The binder covers a stretch of β-sheet on the bacterial protein ApaG, along with neighbouring loops and the edge of a helix. This surface mixes small serine, threonine and glycine residues with hydrophobic and charged side chains.

Target: MTKNTPASASKSTSKRQAASHPYEAITRGIRIRVEPQYLDDQSSPEDSHFVWSYAVEISNDGQETVQLKSRMWRITDAVGHTEEVRGPGVIGQTPTIQPGESFNYTSGCPLKTPQGIMVGSYQMTDESGKLFDVAIPAFSLDSPYTRRSMN

Starting minibinder, 65 residues: SLESIYKFLVFLLLFLASVVANRNSGDEEEQEKQRKKFKKRAEEIEKKRGELTEEELREIISEFQ

Folding the sequences together gives this model.
Amino acid sequence: MTKNTPASASKSTSKRQAASHPYEAITRGIRIRVEPQYLDDQSSPEDSHFVWSYAVEISNDGQETVQLKSRMWRITDAVGHTEEVRGPGVIGQTPTIQPGESFNYTSGCPLKTPQGIMVGSYQMTDESGKLFDVAIPAFSLDSPYTRRSMN
Amino acid sequence: SLESIYKFLVFLLLFLASVVANRNSGDEEEQEKQRKKFKKRAEEIEKKRGELTEEELREIISEFQ
């Protein structure tokens, strides 16, 4: 019960998380929610090594079954260095998501800076096999060391 | 550093093995097979410590991001 459902208004608390998720995007009824988390135990600030996890929920609020085929990420660190990541699936999977169904996964991102931004897209197929892009909302990778180090 | 990238990749693969174990019931054999694949990949990366370039490591990491 500590975690409210992202799509539900079932409340036992006064929190507003169900109505305004900070990192959410919707494309053709496909809802993407992302929850990043700084991993203190996996990071080494003295070695310029900062690690986050990011939990992704992909919900099909539409009326057609879709299949995730590939993803693209654009990852920008605090000094503006940007890398692009592309590949098939997510975590080695190409899930098919039926109407009303969700797929959840978690992965990780290392940076050389204590702050950064990730943004991306999934490429999916609809029932006719036609490809379309689904936006992944931009989200901040923040840490307790953000703005402590100038250079 | 190259060492930090190795450590992250091994951590990520072992973390993914943990997540796969918690996915569902109903296909315990497939779950165990997936778990072993991630663990085996982590062992291969550790065995090749010092043999992979930064570009090769980033390509492997990208498979799981």

All structures and outcomes here are computed predictions about the interface, not measurements. Each mutant alters the incumbent, the best binder so far, and is carried forward only where stated. Residues belong to the binder unless marked as the target's.

## Mutant 1

Problem: What does V19→K do in helix 1?

Solution: It is predicted to stabilize the complex and becomes the incumbent. Neither residue holds a steady target contact, so the benefit may be indirect: F8 gains target H49, F15 gains target S53, and packing around L12 and L16 rearranges.

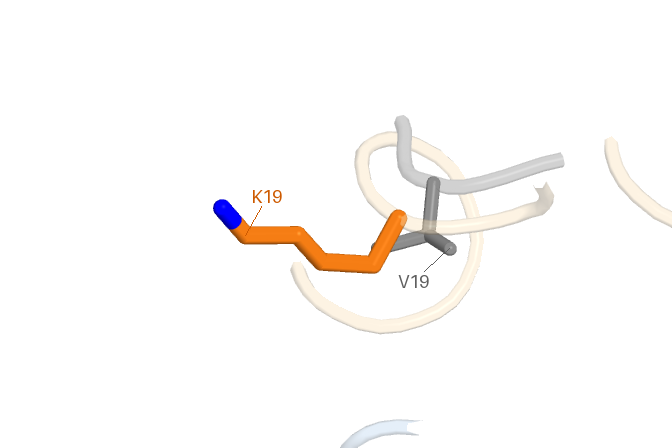
V19→K, with the old side chain gray and the new orange; target residues, otherwise blue, are too distant to appear. Here and below, any dashes link polar atoms that lie close in one sampled model; the text counts only contacts that most of the models share.

## Mutant 2

Problem: How does the loop change N24→I fare?

Solution: The prediction is a less stable complex. Asparagine rests against target E101, whereas isoleucine finds no lasting partner. A polar amide may suit that acidic neighbour better.

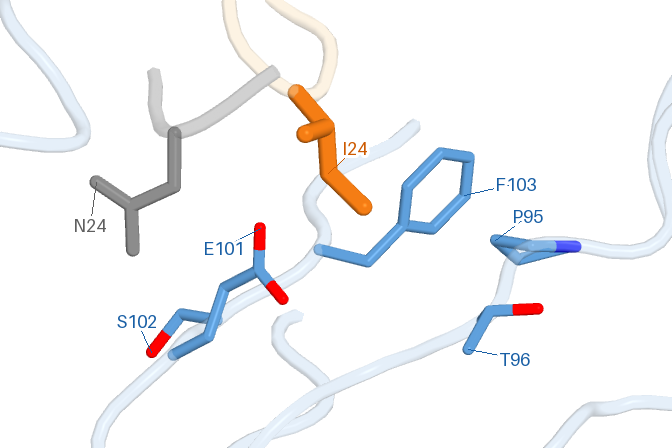
N24→I near target E101 and F103, with the old binder overlaid on the new pose.

## Mutant 3

Problem: What follows from F11→N in helix 1?

Solution: This change is predicted to destabilize the complex. Phenylalanine packs against target L39 and Q42, while asparagine only grazes the latter, probably being too short and polar to cover the leucine.

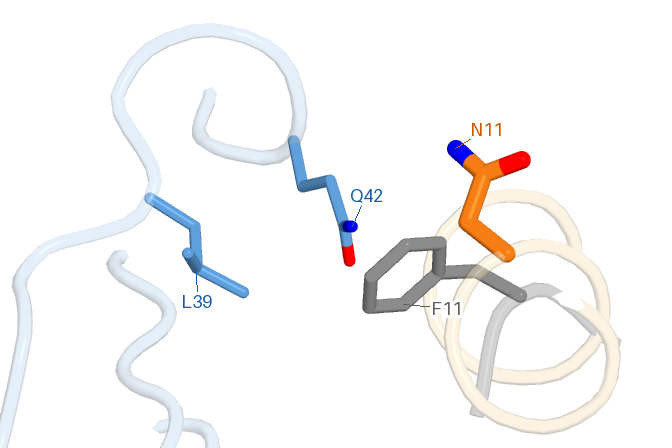
F11→N beside target L39 and Q42.

## Mutant 4

Problem: What happens with F8→I in helix 1?

Solution: Predicted stability falls. Isoleucine keeps target H49, V51 and P110 but loses target C109, suggesting that a branched chain fills this patch less completely than a flat ring.

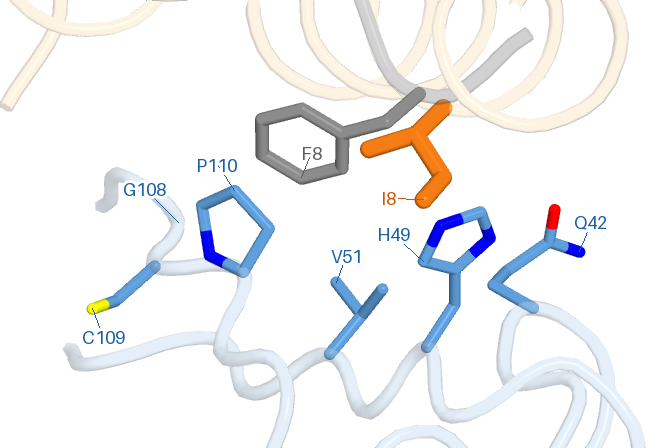
F8→I among target H49, V51, C109 and P110.

## Mutant 5

Problem: In helix 3, what is the effect of R58→Q?

Solution: It is predicted to destabilize the complex. Arginine lies near the like-charged target K112, and glutamine has no persistent contact. Removing repulsion should help, so these contacts leave the result unexplained.

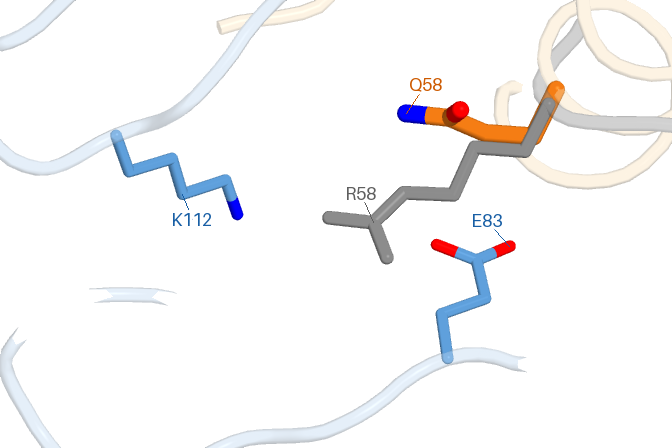
R58→Q with target E83 and K112.

## Mutant 6

Problem: How do S4→M (helix 1), R23→K (loop) and F64→Y (helix 3) act together?

Solution: They are predicted to stabilize the complex, and all three are kept. M4 reaches target D47 in addition to target H49. K23 hydrogen-bonds to the backbone of target N104, where arginine had no steady partner, and Y64 retains its backbone bond to target S107. No single change can be credited.

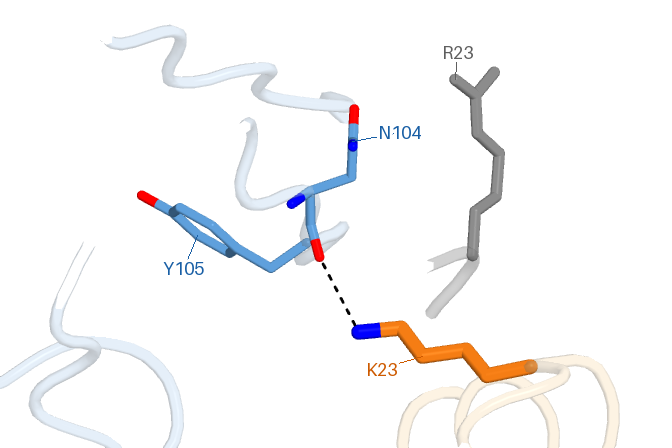
R23→K near target N104 and Y105, with the old binder overlaid on the new pose.

## Mutant 7

Problem: What does S62→A do in helix 3?

Solution: Predicted stability is essentially unchanged, so S62 stays. Both residues touch target V85 and bond to target R71 through their own backbone, which needs no hydroxyl.

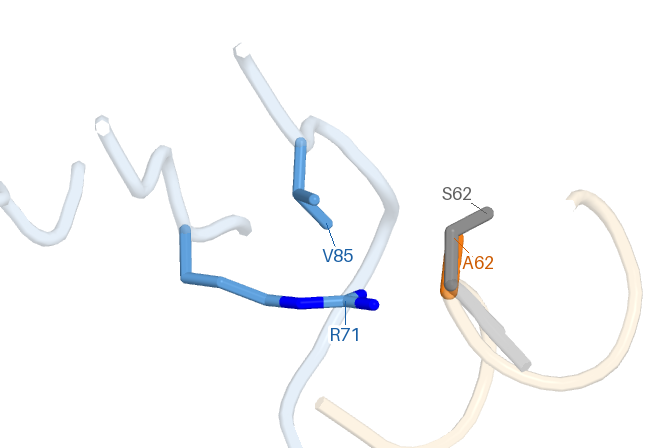
S62→A beside target R71 and V85.

## Mutant 8

Problem: L16→I moves a side-chain branch in helix 1. What results?

Solution: The change is predicted to stabilize the complex and joins the incumbent. Leucine only brushes target I91, T106 and S107, whereas isoleucine settles against target I91. F38 also gains that residue, and L12 gains target G108. Branching nearer the backbone may let a small hydrophobic cluster form.

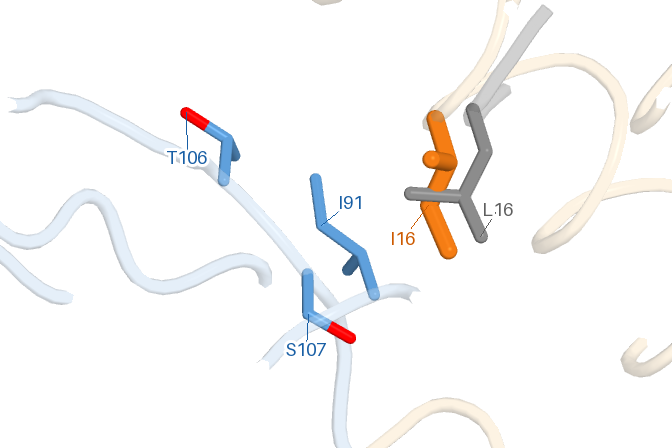
L16→I with target I91, T106 and S107.

## Mutant 9

Problem: What comes of F8→D, L12→I and F15→Y, all in helix 1?

Solution: The set is predicted to be about neutral and is not kept. D8 loses target V51 and C109 but hydrogen-bonds to target H49. I12 keeps target G108 while losing target S107, and Y15 adds a hydrogen bond to target S53. New polar bonds may offset lost packing.

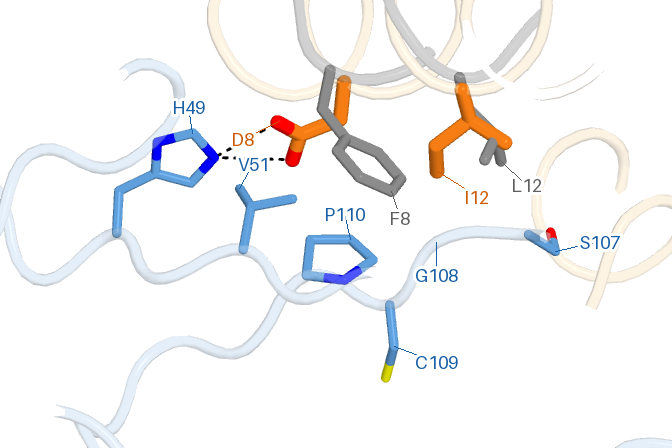
F8→D and L12→I near target H49, V51 and S107 through P110.

## Mutant 10

Problem: How does I16→Q in helix 1 compare?

Solution: It is predicted to destabilize the complex greatly. Glutamine trades packing against target I91 for a hydrogen bond to the backbone of target T106, apparently poor compensation for the hydrophobic contact.

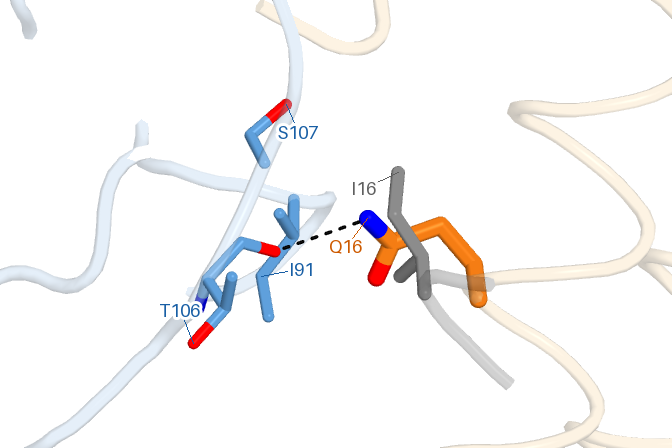
I16→Q beside target I91, T106 and S107.

## Mutant 11

Problem: What if I16→L in helix 1 accompanies K37→Y and F38→G in helix 2?

Solution: A large destabilization is predicted. Positions 16 and 38 both lose target I91, with leucine lying instead against target S53, T106 and S107. Y37 loses lysine's faint touch on target G92, the binder shifts, and F15 loses its packing. Glycine may also loosen helix 2, but the causes cannot be separated.

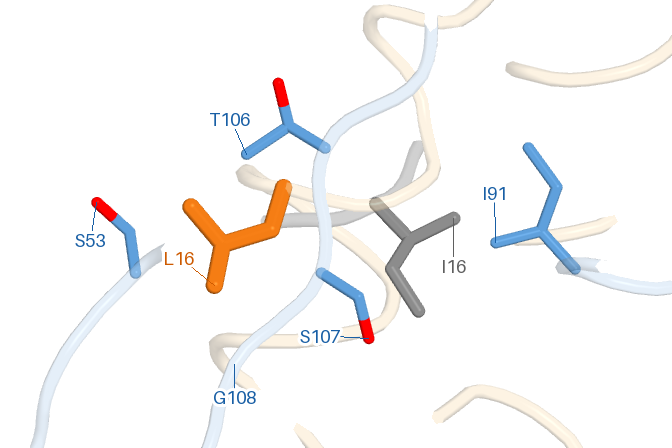
I16→L among target S53, I91, T106 and S107.

## Mutant 12

Problem: What do K19→Q (helix 1), E54→Y and S62→Y (both helix 3) do?

Solution: Modelled stability stays level, and the incumbent stands. Q19 touches target T106 as lysine does, and Y54 skims target K112. Y62 adds a hydrogen bond to target E83, with which R58 forms a salt bridge. Why these additions bring no net gain is unclear.

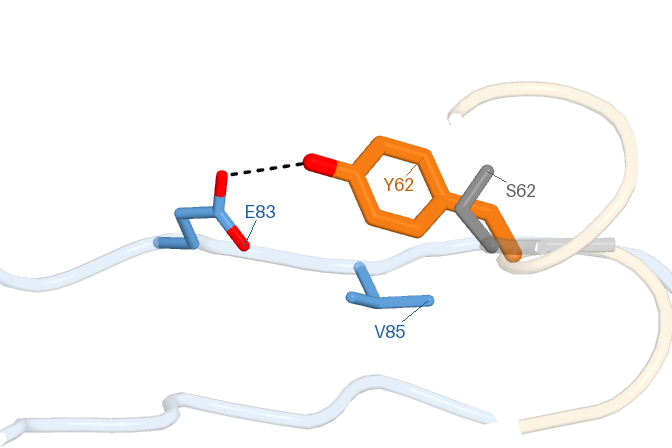
S62→Y with target E83 and V85.

## Mutant 13

Problem: F11→Y adds a hydroxyl in helix 1. What follows?

Solution: The mutant is predicted to destabilize the complex. Both rings lie against target L39 and Q42, so the contacts offer no explanation. Partly shielding the hydroxyl from water might carry a cost.

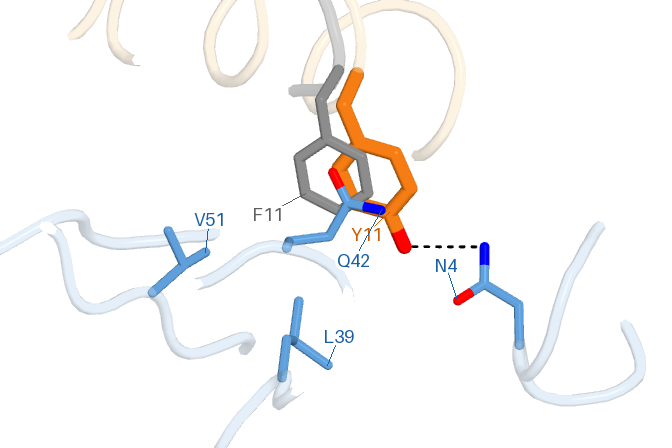
F11→Y near target L39, Q42 and V51.

## Mutant 14

Problem: How does F8→S in helix 1 fare?

Solution: Predicted stability drops sharply. Serine hydrogen-bonds to target H49 but gives up target V51, C109 and P110, probably leaving that nonpolar patch poorly covered.

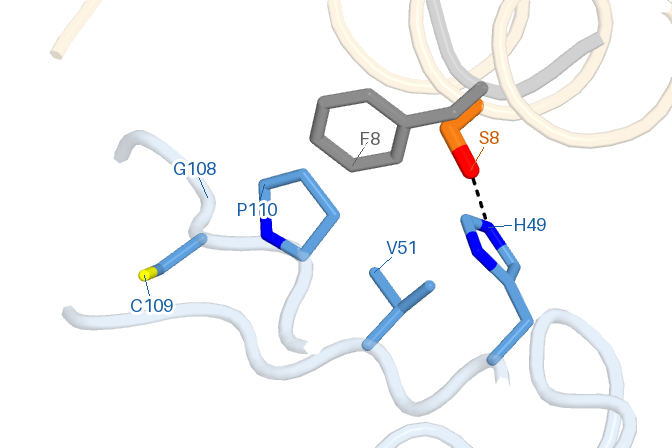
F8→S among target H49, V51, C109 and P110.

## Mutant 15

Problem: What is the joint effect of F11→S (helix 1), N22→Y (loop) and Q34→F (helix 2)?

Solution: They are predicted to destabilize the complex severely. S11 loses target L39 and scarcely reaches target Q42. Y22 loses light contacts with target F103 and N104, although F34 sits more firmly on target Q93. Losing the F11 ring plausibly contributes, as in mutant 3.

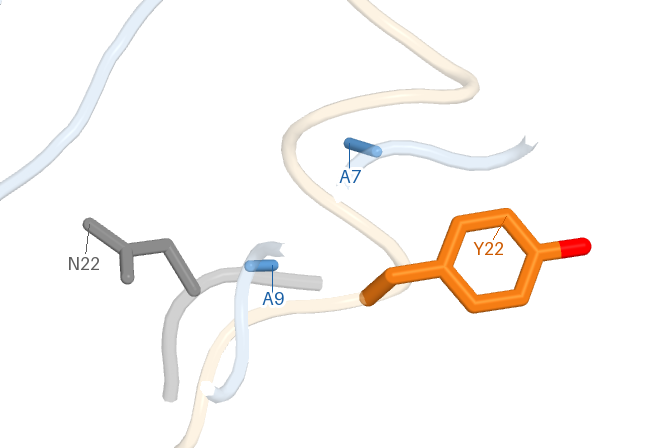
N22→Y near target A7 and A9, with the old binder overlaid on the new pose.

## Mutant 16

Problem: What happens with M4→Q and L12→N in helix 1, plus E54→L in helix 3?

Solution: The complex is predicted to be about as stable, and none is retained. Q4 keeps target H49, while position 54 remains without a partner. N12 replaces packing with hydrogen bonds to target S107 and the backbone of target G108, perhaps an even exchange.

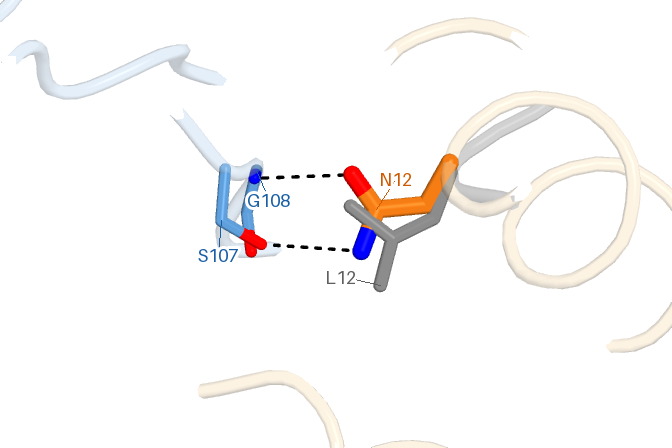
L12→N beside target S107 and G108.

## Mutant 17

Problem: What does I16→F do in helix 1?

Solution: Strong destabilization is predicted. Phenylalanine still touches target I91 and adds target S107, but F38 loses target I91 and K19 loses target T106. The ring may crowd out its neighbours.

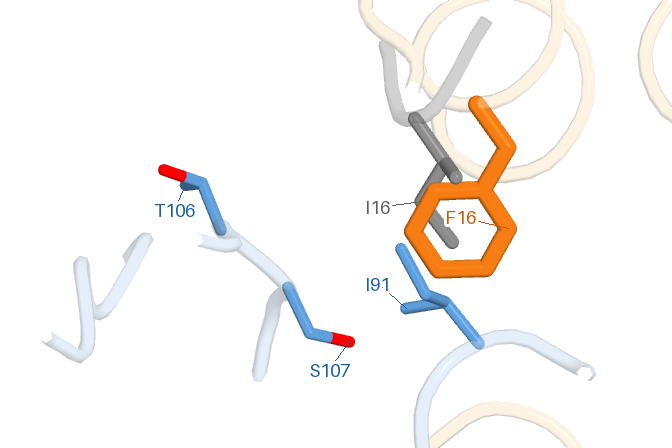
I16→F with target I91, T106 and S107.

## Mutant 18

Problem: What results from L12→K in helix 1?

Solution: It is predicted to destabilize the complex greatly. Leucine lies against target S107 and G108, but the mutant's placement is too uncertain to read contacts from. Burying a charge against the strand is one possible cause.

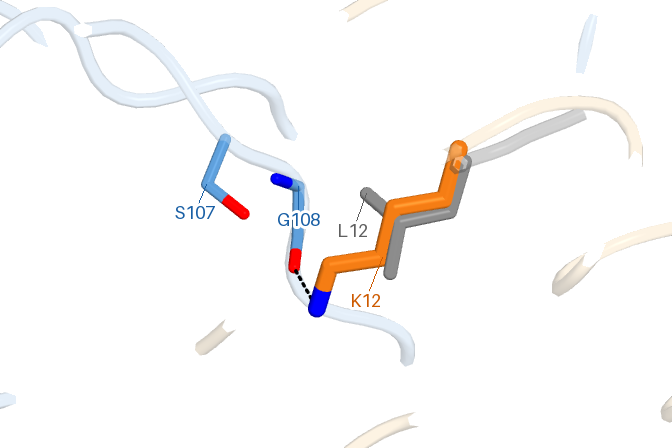
L12→K near target S107 and G108.

## Mutant 19

Problem: How does F8→W in helix 1 compare?

Solution: The modelled complex is far less stable. Tryptophan retains target V51, C109 and P110 and adds target H49 and G108, so lost contacts are not the explanation. Its larger ring may fit only with strain.

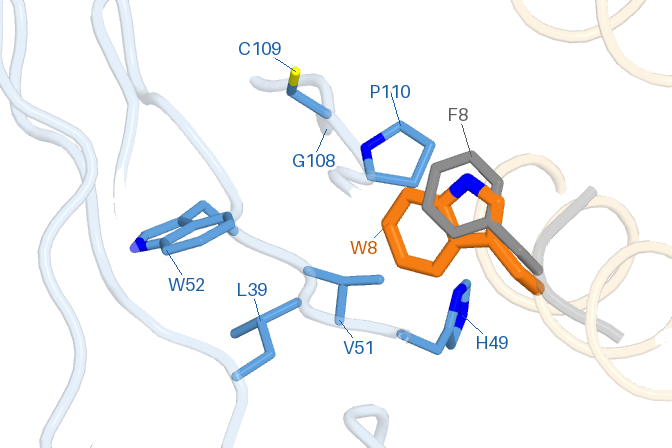
F8→W among target H49, V51, G108, C109 and P110.

## What the target wants

The best design is mutant 8, carrying S4→M, L16→I, V19→K, R23→K and F64→Y. It is predicted to form a much more stable complex than the starting binder, with a confidently modelled interface.

Final sequence: SLEMIYKFLVFLLLFIASKVANKNSGDEEEQEKQRKKFKKRAEEIEKKRGELTEEELREIISEYQ

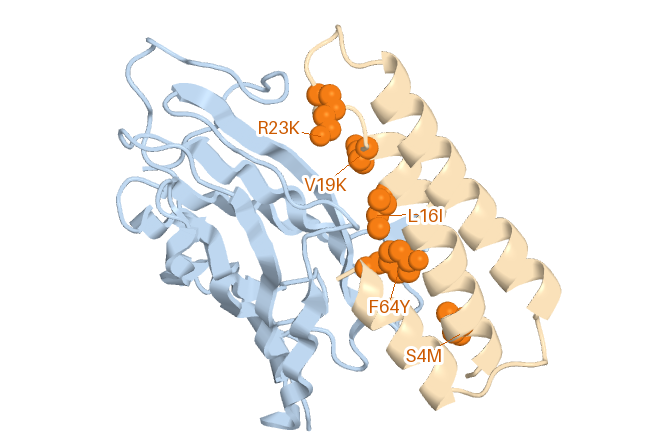
The final complex, with the target pale blue, the binder pale orange and side chains that differ from the start as orange spheres.

The predictions favor a largely hydrophobic face on helix 1: phenylalanine at 8 over target V51, C109 and P110, phenylalanine at 11 against target L39 and Q42, and isoleucine at 16, sharing target I91 with F38 of helix 2. L12 and F15 cover small residues on the target's strands. Positions 62 to 65 bond through their backbone to target R71, S107, Y54 and W73, and the side chain at 62 appears to matter little.

The predictions disfavor isoleucine, serine or tryptophan at 8, asparagine or tyrosine at 11, lysine at 12, and glutamine or phenylalanine at 16. They also favor keeping N24 and R58. Hydrogen-bonding D8, N12 and Y15 are tolerated in the combinations tried, without a gain. Overall, side chains of matching size and shape seem to do more for predicted stability than extra bulk or extra hydrogen bonds.